Designing a minibinder against a cupin domain-containing protein

The target was a cupin domain-containing protein from Candidatus Bathyarchaeota archaeon.

Target sequence: MTLDFILDLQRWGGGEPTAVGEGHKFTYEGKFYSILYTRGGLFRGNHIHPVDQHTLLMKGMGRYVFKVNGENLDHVLVEGEILDVPAGVPHIFLPEEDCLTVEWWEGDFIAEEYDFPEFTVEINKRIEEFNQKVEELKHQKK

Starting binder sequence: KKMSEEEAKELMKAFVAAFKKMRKRVKKELKESGEEEAIDEFEKNFRKEMRPFFKIFYKIFGMDDSSDEIDELLEELMQ

Computed backbone of the complex, before any changes:
């Protein structure tokens, strides 16, 4: 499977691209699903959900970080693994390379934003570096 | 935890249903926009790209990811 096809699925499936990657979302038999491509070094989640989330890593490498009793708990996600993300627990997924994941919930998708401040600075720095490189390429073309 | 065979089957059914719905919608949109000649190309590209997606899925579950097994799934998608 190629990245170009995931972008095409998003176009035809009504998904919206984000700076962190691409996705395709749908409902089937009372469950909400997301098929997500996430660029390495960026993130998914940074959320709290009122229901359990289930996450499958189909391809790639990365880790989940949970906030439990004020402490960060890391879990390296293995290809083929289903990780359960308990309701009410803040979480963030941090891919080390480009990742393809599937997430699903019983019922509708509902998310509260949460911020893991120890990761926000690095993520913003990577976004700024990318934007700066794009501007540098434009100037080299002049 | 490892995904059970039952969980894998449910996820497979969900993907097949979603991609069939998307395929049918795109064909309808191409007809309605007067681009009916592009339908064959779309169908070929759809089949071509769905094959590696489901091959990853079969491999994760330790299923037989031979071309024959994937072809059967693709025939389901193309209905």
């Amino acid at each position: 499977m190629t990245l170009d096809f995931i972008l095409d699925l998003q176009r035809w499936g009504g998904g919206e691209p984000t700076a962190v990657g691409e996705g395709h979302k749908f409902t089937y038999e009372g469950k909400f699903y997301s098929i997500l491509y996430t660029r390495g070094g960026l993130f998914r989640g940074n959320h709290i959900h009122p229901v359990d989330q289930h996450t499958l890593l189909m391809k790639g490498m990365g880790r989940y970080v949970f906030k439990v009793n004020g402490e960060n708990l890391d879990h390296v996600l293995v290809e083929g693994e289903i990780l359960d993300v308990p309701a009410g627990v803040p979480h963030i997924f941090l891919p080390e390379e480009d990742c393809l994941t599937v997430e699903w919930w019983e019922g509708d998708f509902i998310a509260e934003e949460y911020d893991f401040p120890e990761f926000t600075v690095e993520i913003n720095k990577r976004i700024e570096e990318f934007n700066q490189k794009v501007e540098e390429l434009k100037h080299q073309k002049k | 935890k490892k995904m059970s065979e039952e969980e894998a089957k449910e996820l497979m059914k969900a993907f097949v249903a979603a991609f069939k719905k998307m395929r049918k919608r795109v064909k309808k949109e191409l007809k309605e926009s007067g681009e009916e000649e592009a339908i064959d190309e779309f169908e070929k590209n759809f089949r071509k790209e769905m094959r590696p997606f489901f091959k990853i899925f079969y491999k994760i579950f330790g299923m037989d990811d031979s071309s024959d097994e994937i072809d059967e799934l693709l025939e389901e998608l193309m209905q």

All structures and effects described here were computed, and none was measured by experiment.

The first variant, F15K, was far less likely to bind, by the model. In the starting binder, F15 lay on the first helix against the target's F26, I35 and V102, and with lysine there the binder could not be placed reliably. Burying a charge among such nonpolar side chains is costly, which probably explains the loss.

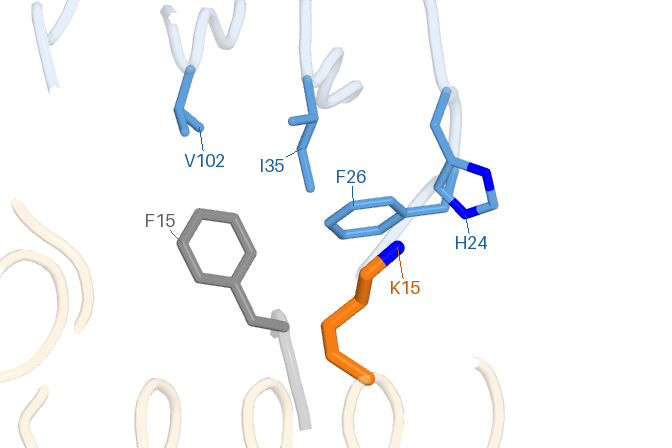
F15K, with the old side chain in gray, the new one in orange and the target's H24, F26, I35 and V102 in blue. Dashes in these pictures mark polar contacts in a single prediction; the text counts only contacts that most of the models share.

F42W/F53L was predicted to bind more weakly, and its position on the target was uncertain. Both changes fell in the second helix, where F42 had made no steady contact and F53 had rested on the target's I35, M58 and L100. Leucine may have filled that hydrophobic patch less well, although the bulkier tryptophan could also have contributed.

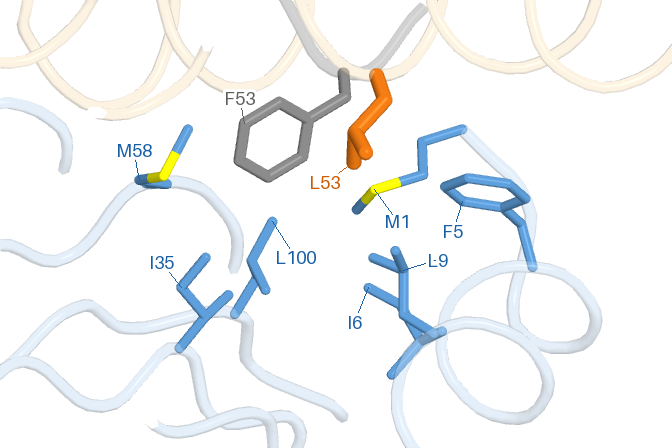
F53L, superimposed on the parent's pose, near the target's I35, M58 and L100.

With M3K/A14G, the modelled interface deteriorated sharply and no dependable arrangement emerged. The binder's M3, in the opening loop, had touched the target's L56 and I82, while A14 had nestled among the target's F26, Y28 and Y33. Lysine brought charge to a greasy spot, and glycine removed a methyl group and tends to loosen helices, so either could have been responsible.

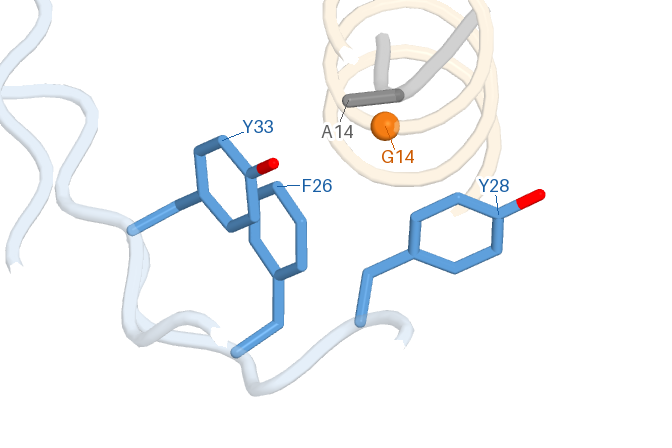
A14G beside the target's F26, Y28 and Y33.

F19I/M22K/F46M/F57L was expected to reduce affinity greatly. The binder's F19, M22 and F57 had met the target's I35, W12 and M58, respectively, whereas F46 had no lasting partner. The model could not settle on a complex, perhaps because trimming several aromatic rings and adding a charge disrupted too much of the nonpolar face.

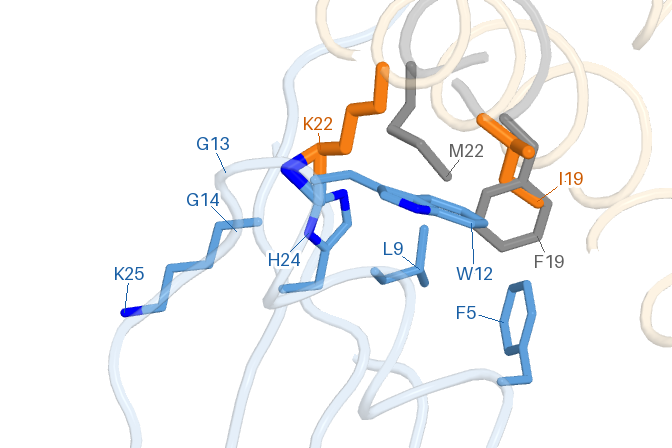
M22K and F19I near the target's F5, L9, W12 and H24.

F46V alone was less likely to bind, by the model, and also left the docking in doubt. Since the binder's F46 had no steady contact with the target, the contacts did not explain this. The ring may have supported the binder's own fold, and valine is also less comfortable in a helix.

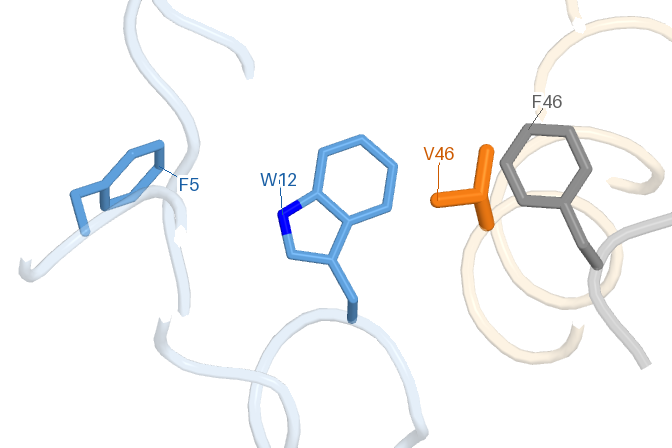
F46V, with the target's F5 and W12.

S66P was predicted to bind much more tightly and became the parent sequence. Neither serine nor proline at this loop position held a contact with the target. Elsewhere, the binder's M22 gained the target's H24 and its I56 gained the target's K59, while its F15 lost the target's F26. These small shifts hardly accounted for so large an effect. Proline restricts the backbone, so it may have steadied the binder's shape.

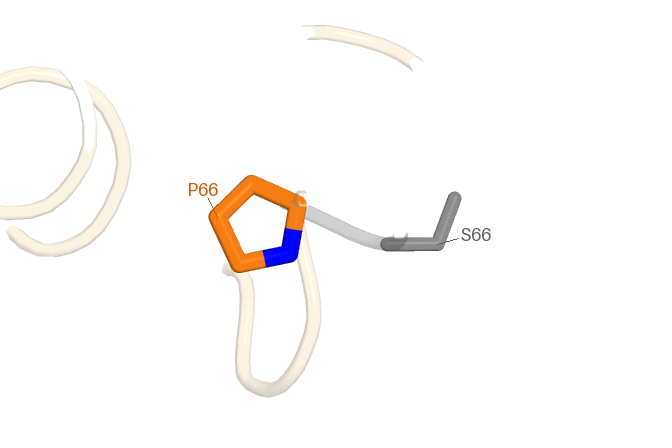
S66P, with no target residue close enough to be drawn.

The modelled interface deteriorated badly with M3F/A14L, which had no reliable placement. In the parent sequence, M3 had lain against the target's L56 and I82 and formed a backbone hydrogen bond with its G80. Both changes stayed hydrophobic, so shape was the likelier problem. Leucine may have been too big for alanine's place among the target's aromatic rings, though its effect could not be separated from that of M3F.

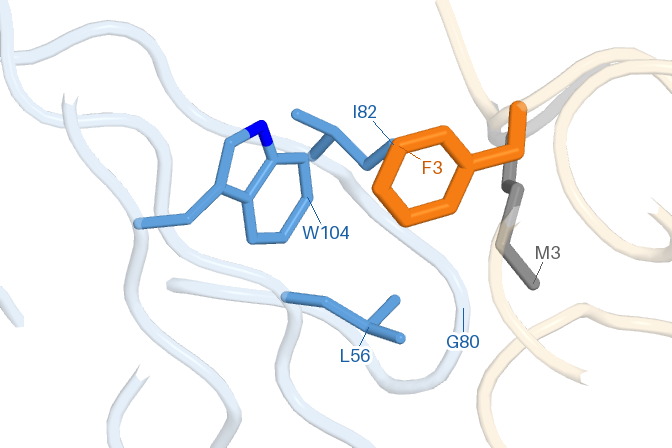
M3F, overlaid on the parent's pose, with the target's L56, G80, I82 and W104.

R25H/F42K was expected to reduce affinity. The binder's R25 had only grazed the target's W12 and G13, and histidine made no steady contact. The binder's F42 had by now come to rest on that same W12, which lysine merely brushed. Losing an aromatic partner for this loop tryptophan was a plausible cause.

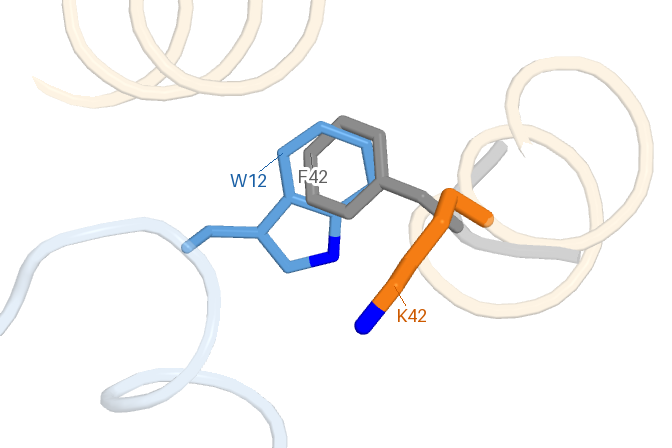
F42K next to the target's W12.

A18Y/N45E was more likely to bind, by the model, and both changes entered the parent sequence. On the first helix, tyrosine kept alanine's contact with the target's F26 and reached its H24, adding both packing and a hydrogen bond. On the second, asparagine had scarcely reached the target's W12, whereas glutamate lay against it, hydrogen-bonded to it and formed a salt bridge with the target's R11, despite a nearby like charge on the target's D8. Salt bridges also appeared from the binder's E10 and E41 to the target's K31 and R11, respectively. Either change could have supplied the gain.

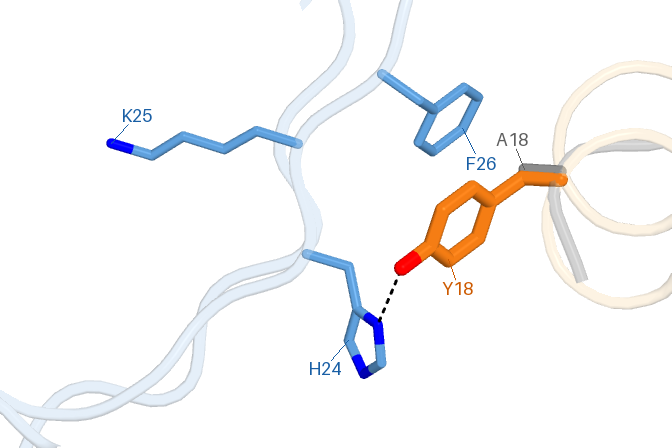
A18Y beside the target's H24, K25 and F26.

F15L/R25Q/E29A/I60A was predicted to bind more weakly. The binder's L15 kept the target's I35 but lost V102, and its A60 kept the target's M58 but lost G80. Faint contacts from binder positions 25 and 29 vanished too. The binder shifted and gave up the salt bridge to the target's K31, suggesting that the smaller side chains seated it less securely.

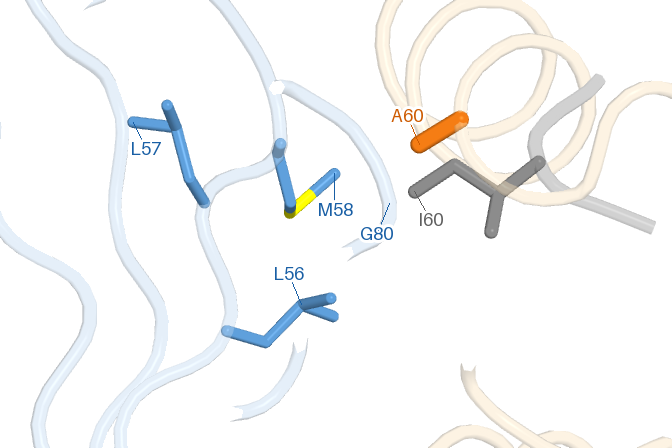
I60A, with the target's L56, L57, M58 and G80.

The modelled interface improved with M22Y/E29R/E41I/I56Q, and all four changes were carried forward. The binder's Y22 exchanged methionine's contact with the target's F5 for contacts with L9 and H24. Its R29 hydrogen-bonded to the backbone of the target's W12, which glutamate had hardly touched, and its I41 stayed on that tryptophan while giving up the salt bridge to the target's R11. The binder's Q56 retained isoleucine's packing on the target's M58 and K59 and added hydrogen bonds to the M58 backbone and to E79. Longer side chains with polar tips can both pack and bond, which may have helped, but no single change could be credited.

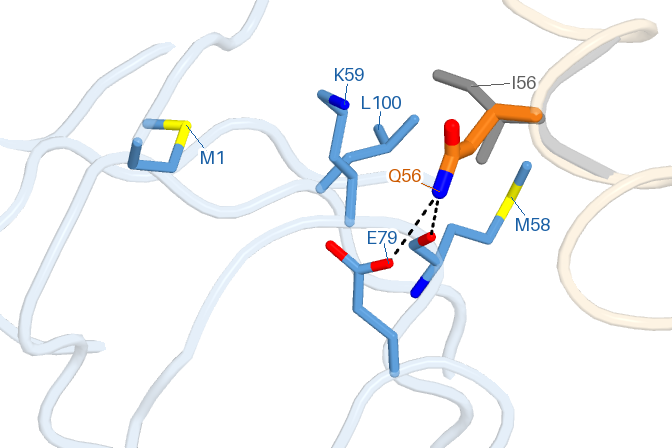
I56Q near the target's M58, K59, E79 and L100.

I60V left the predicted affinity about the same and was not kept. At the end of the second helix, valine still touched the target's M58, E79 and G80 but fell short of L56, which the binder's M3 picked up. The hydrogen bond from the binder's Q56 to the target's E79 also disappeared, so that bond seemed dispensable.

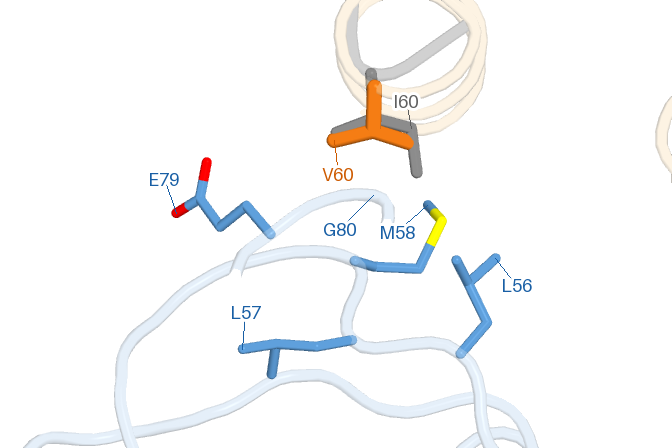
I60V, with the target's L56, M58, E79 and G80.

M3I/F42L/E49L/Q56S was less likely to bind, by the model. The binder's I3 held on to the target's I82 and added a backbone hydrogen bond with G80. Its L49 traded the target's F5 and L7 for L9 and removed a like-charge encounter with D8. However, the binder's L42 no longer reached the target's W12, and its short S56 lost glutamine's hydrogen bonds and most of its packing. Those losses probably outweighed any benefit.

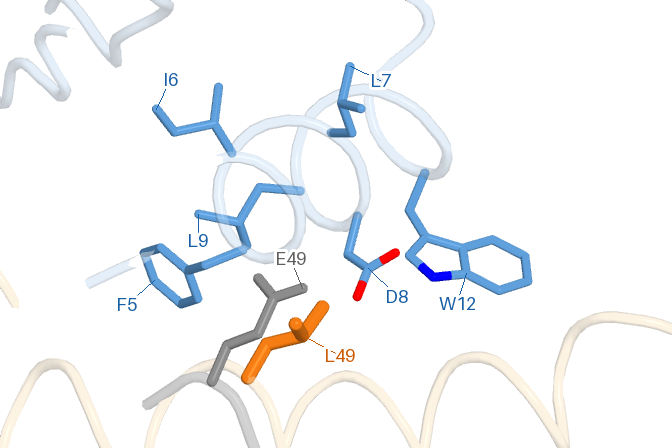
E49L beside the target's F5, L7, D8 and L9.

With A38L/P52A the modelled interface neither improved nor deteriorated appreciably, and the parent sequence stayed. Leucine at binder position 38 only skimmed the target's W12, as alanine had. Replacing the binder's P52 removed a contact with the target's F5, apparently a minor one.

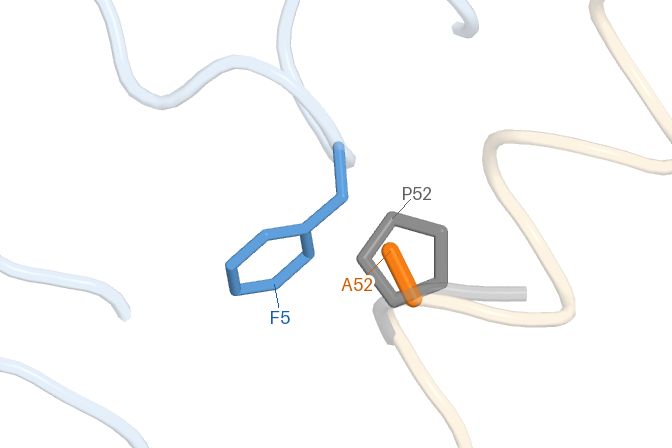
P52A near the target's F5.

L11V/A17L/F19A/E45G was predicted to bind far more weakly. Binder position 11 moved from the target's W104 to Y33, while position 17 remained on the target's Y28. The binder's A19 lost the phenylalanine's contacts with the target's H24 and I35, and its G45 lost what had become a marginal touch on the target's W12. The whole binder shifted, and its R29 and I41 also let go of that tryptophan. Reduced hydrophobic bulk and a glycine within a helix were both plausible causes.

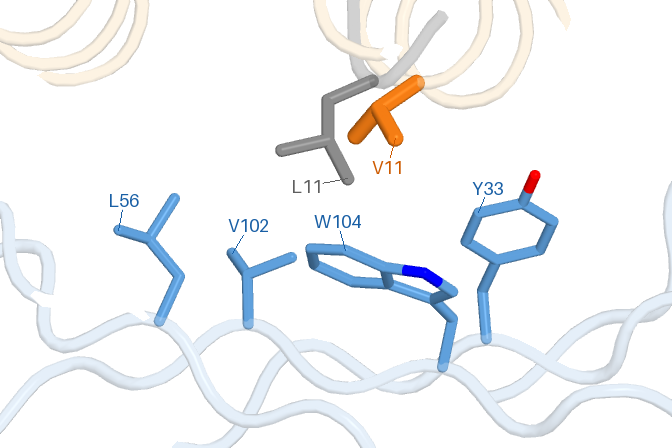
L11V among the target's Y33, L56, V102 and W104.

K13V/P52L was expected to leave affinity essentially unchanged and was not adopted. The binder's V13 leaned on the target's Y28 as lysine had, and its L52 met the target's F5 as proline had. Contacts from the binder's Q56 and I60 to the target's E79 dropped out with little apparent cost.

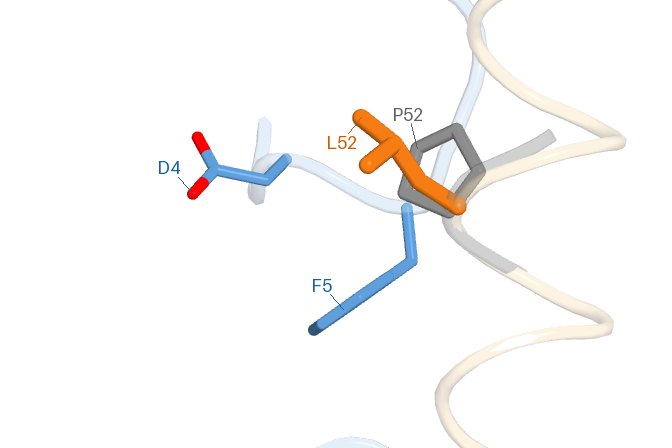
P52L, with the target's D4 and F5.

A14W/R29S was much less likely to bind, by the model. Tryptophan packed against and hydrogen-bonded to the target's Y28 but lost alanine's contacts with the target's F26 and Y33. Serine lost arginine's bond to the backbone of the target's W12. The binder moved, and its M3 and E7 left the target's I82. The large ring may have pried the first helix away, although R29S could have shared the blame.

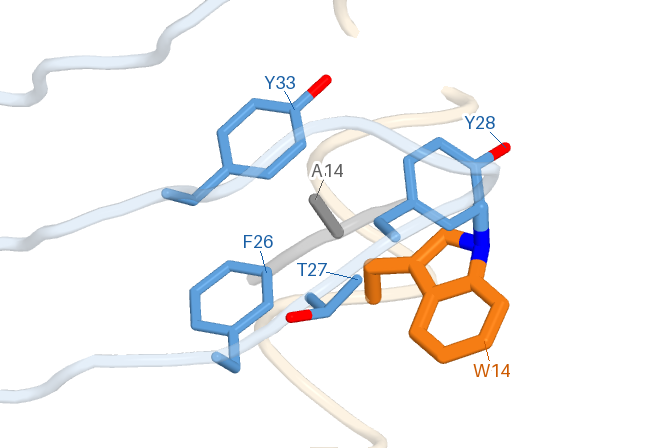
A14W beside the target's F26, T27, Y28 and Y33.

The modelled interface deteriorated with F42Y/F53P. The binder's Y42 left the target's W12 and only just reached L7, and its I41 lost that tryptophan too. Proline at binder position 53 retained only a trace of contact with the target's M58, where phenylalanine had covered I35, M58 and L100. Besides leaving that patch bare, it may have distorted the helix.

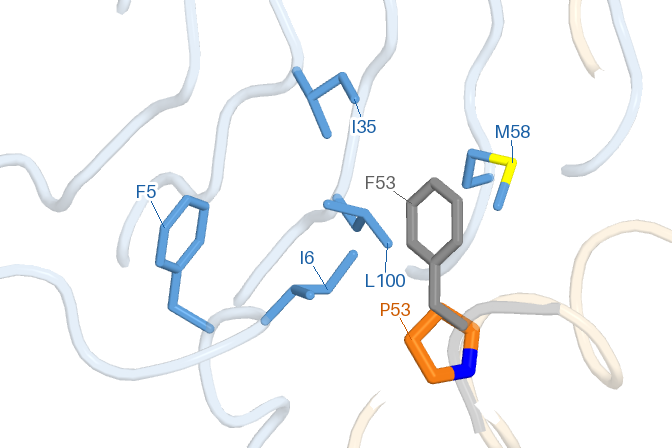
F53P, with the target's F5, I35, M58 and L100.

Y18L/I60Y was expected to reduce affinity substantially. The binder's L18 touched the target's H24, F26 and I35 but could not hydrogen-bond to H24. Its Y60 lost the target's L56 while forming hydrogen bonds to the M58 backbone and to E79. Other polar contacts appeared, yet the binder's E7, F19 and I41 lost packing on the target's I82, H24 and W12, respectively. Extra hydrogen bonds apparently did not make up for a poorer fit.

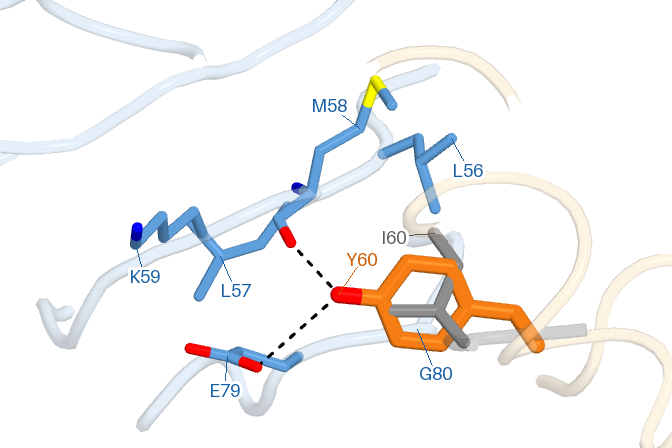
I60Y near the target's L56, M58, E79 and G80.

The best design overall carried A18Y/M22Y/E29R/E41I/N45E/I56Q/S66P. It had a confidently modelled interface and was predicted to bind much more tightly than the starting binder.

Final binder sequence: KKMSEEEAKELMKAFVAYFKKYRKRVKKRLKESGEEEAIDIFEKEFRKEMRPFFKQFYKIFGMDDPSDEIDELLEELMQ

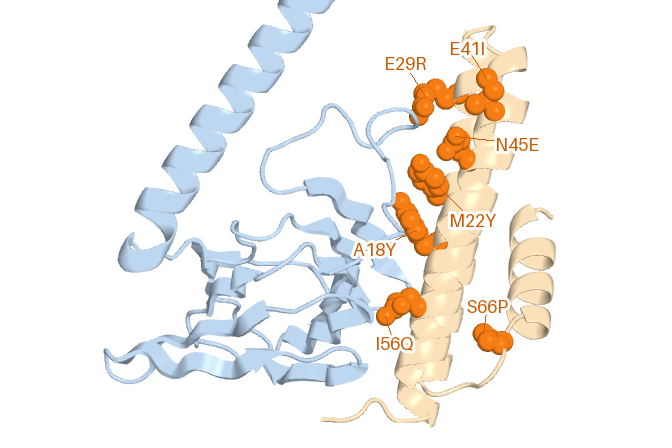
The final complex, with the target in pale blue, the binder in pale orange and side chains that differ from the start as orange spheres.

For this target, the predictions favored large hydrophobic side chains over the exposed strands: binder F15 on the target's I35 and V102, F19 on H24 and I35, and F53 on I35, M58 and L100. Binder L11 covered the target's W104, and M3 lay on its I82. Alanine appeared to suit binder position 14, among the target's F26, Y28 and Y33, and isoleucine or valine suited position 60, beside the target's M58. The target's W12 was best served by a nonpolar cluster including the binder's L30, I41 and F42.

Around these contacts, the favored design used side chains able to pack or reach polar partners: binder Y18 and Y22 at the target's H24, R29 at the W12 backbone, and Q56 at the M58 backbone. Away from the interface, the predictions favored proline at binder position 66 and phenylalanine at 46, while positions 13, 38 and 52 tolerated the changes tried. They argued most directly against lysine at binder position 15. From variants with several changes, they also cautioned against replacing A14, F42 or F53, putting glycine in the helices, or sacrificing a snug fit for additional hydrogen bonds.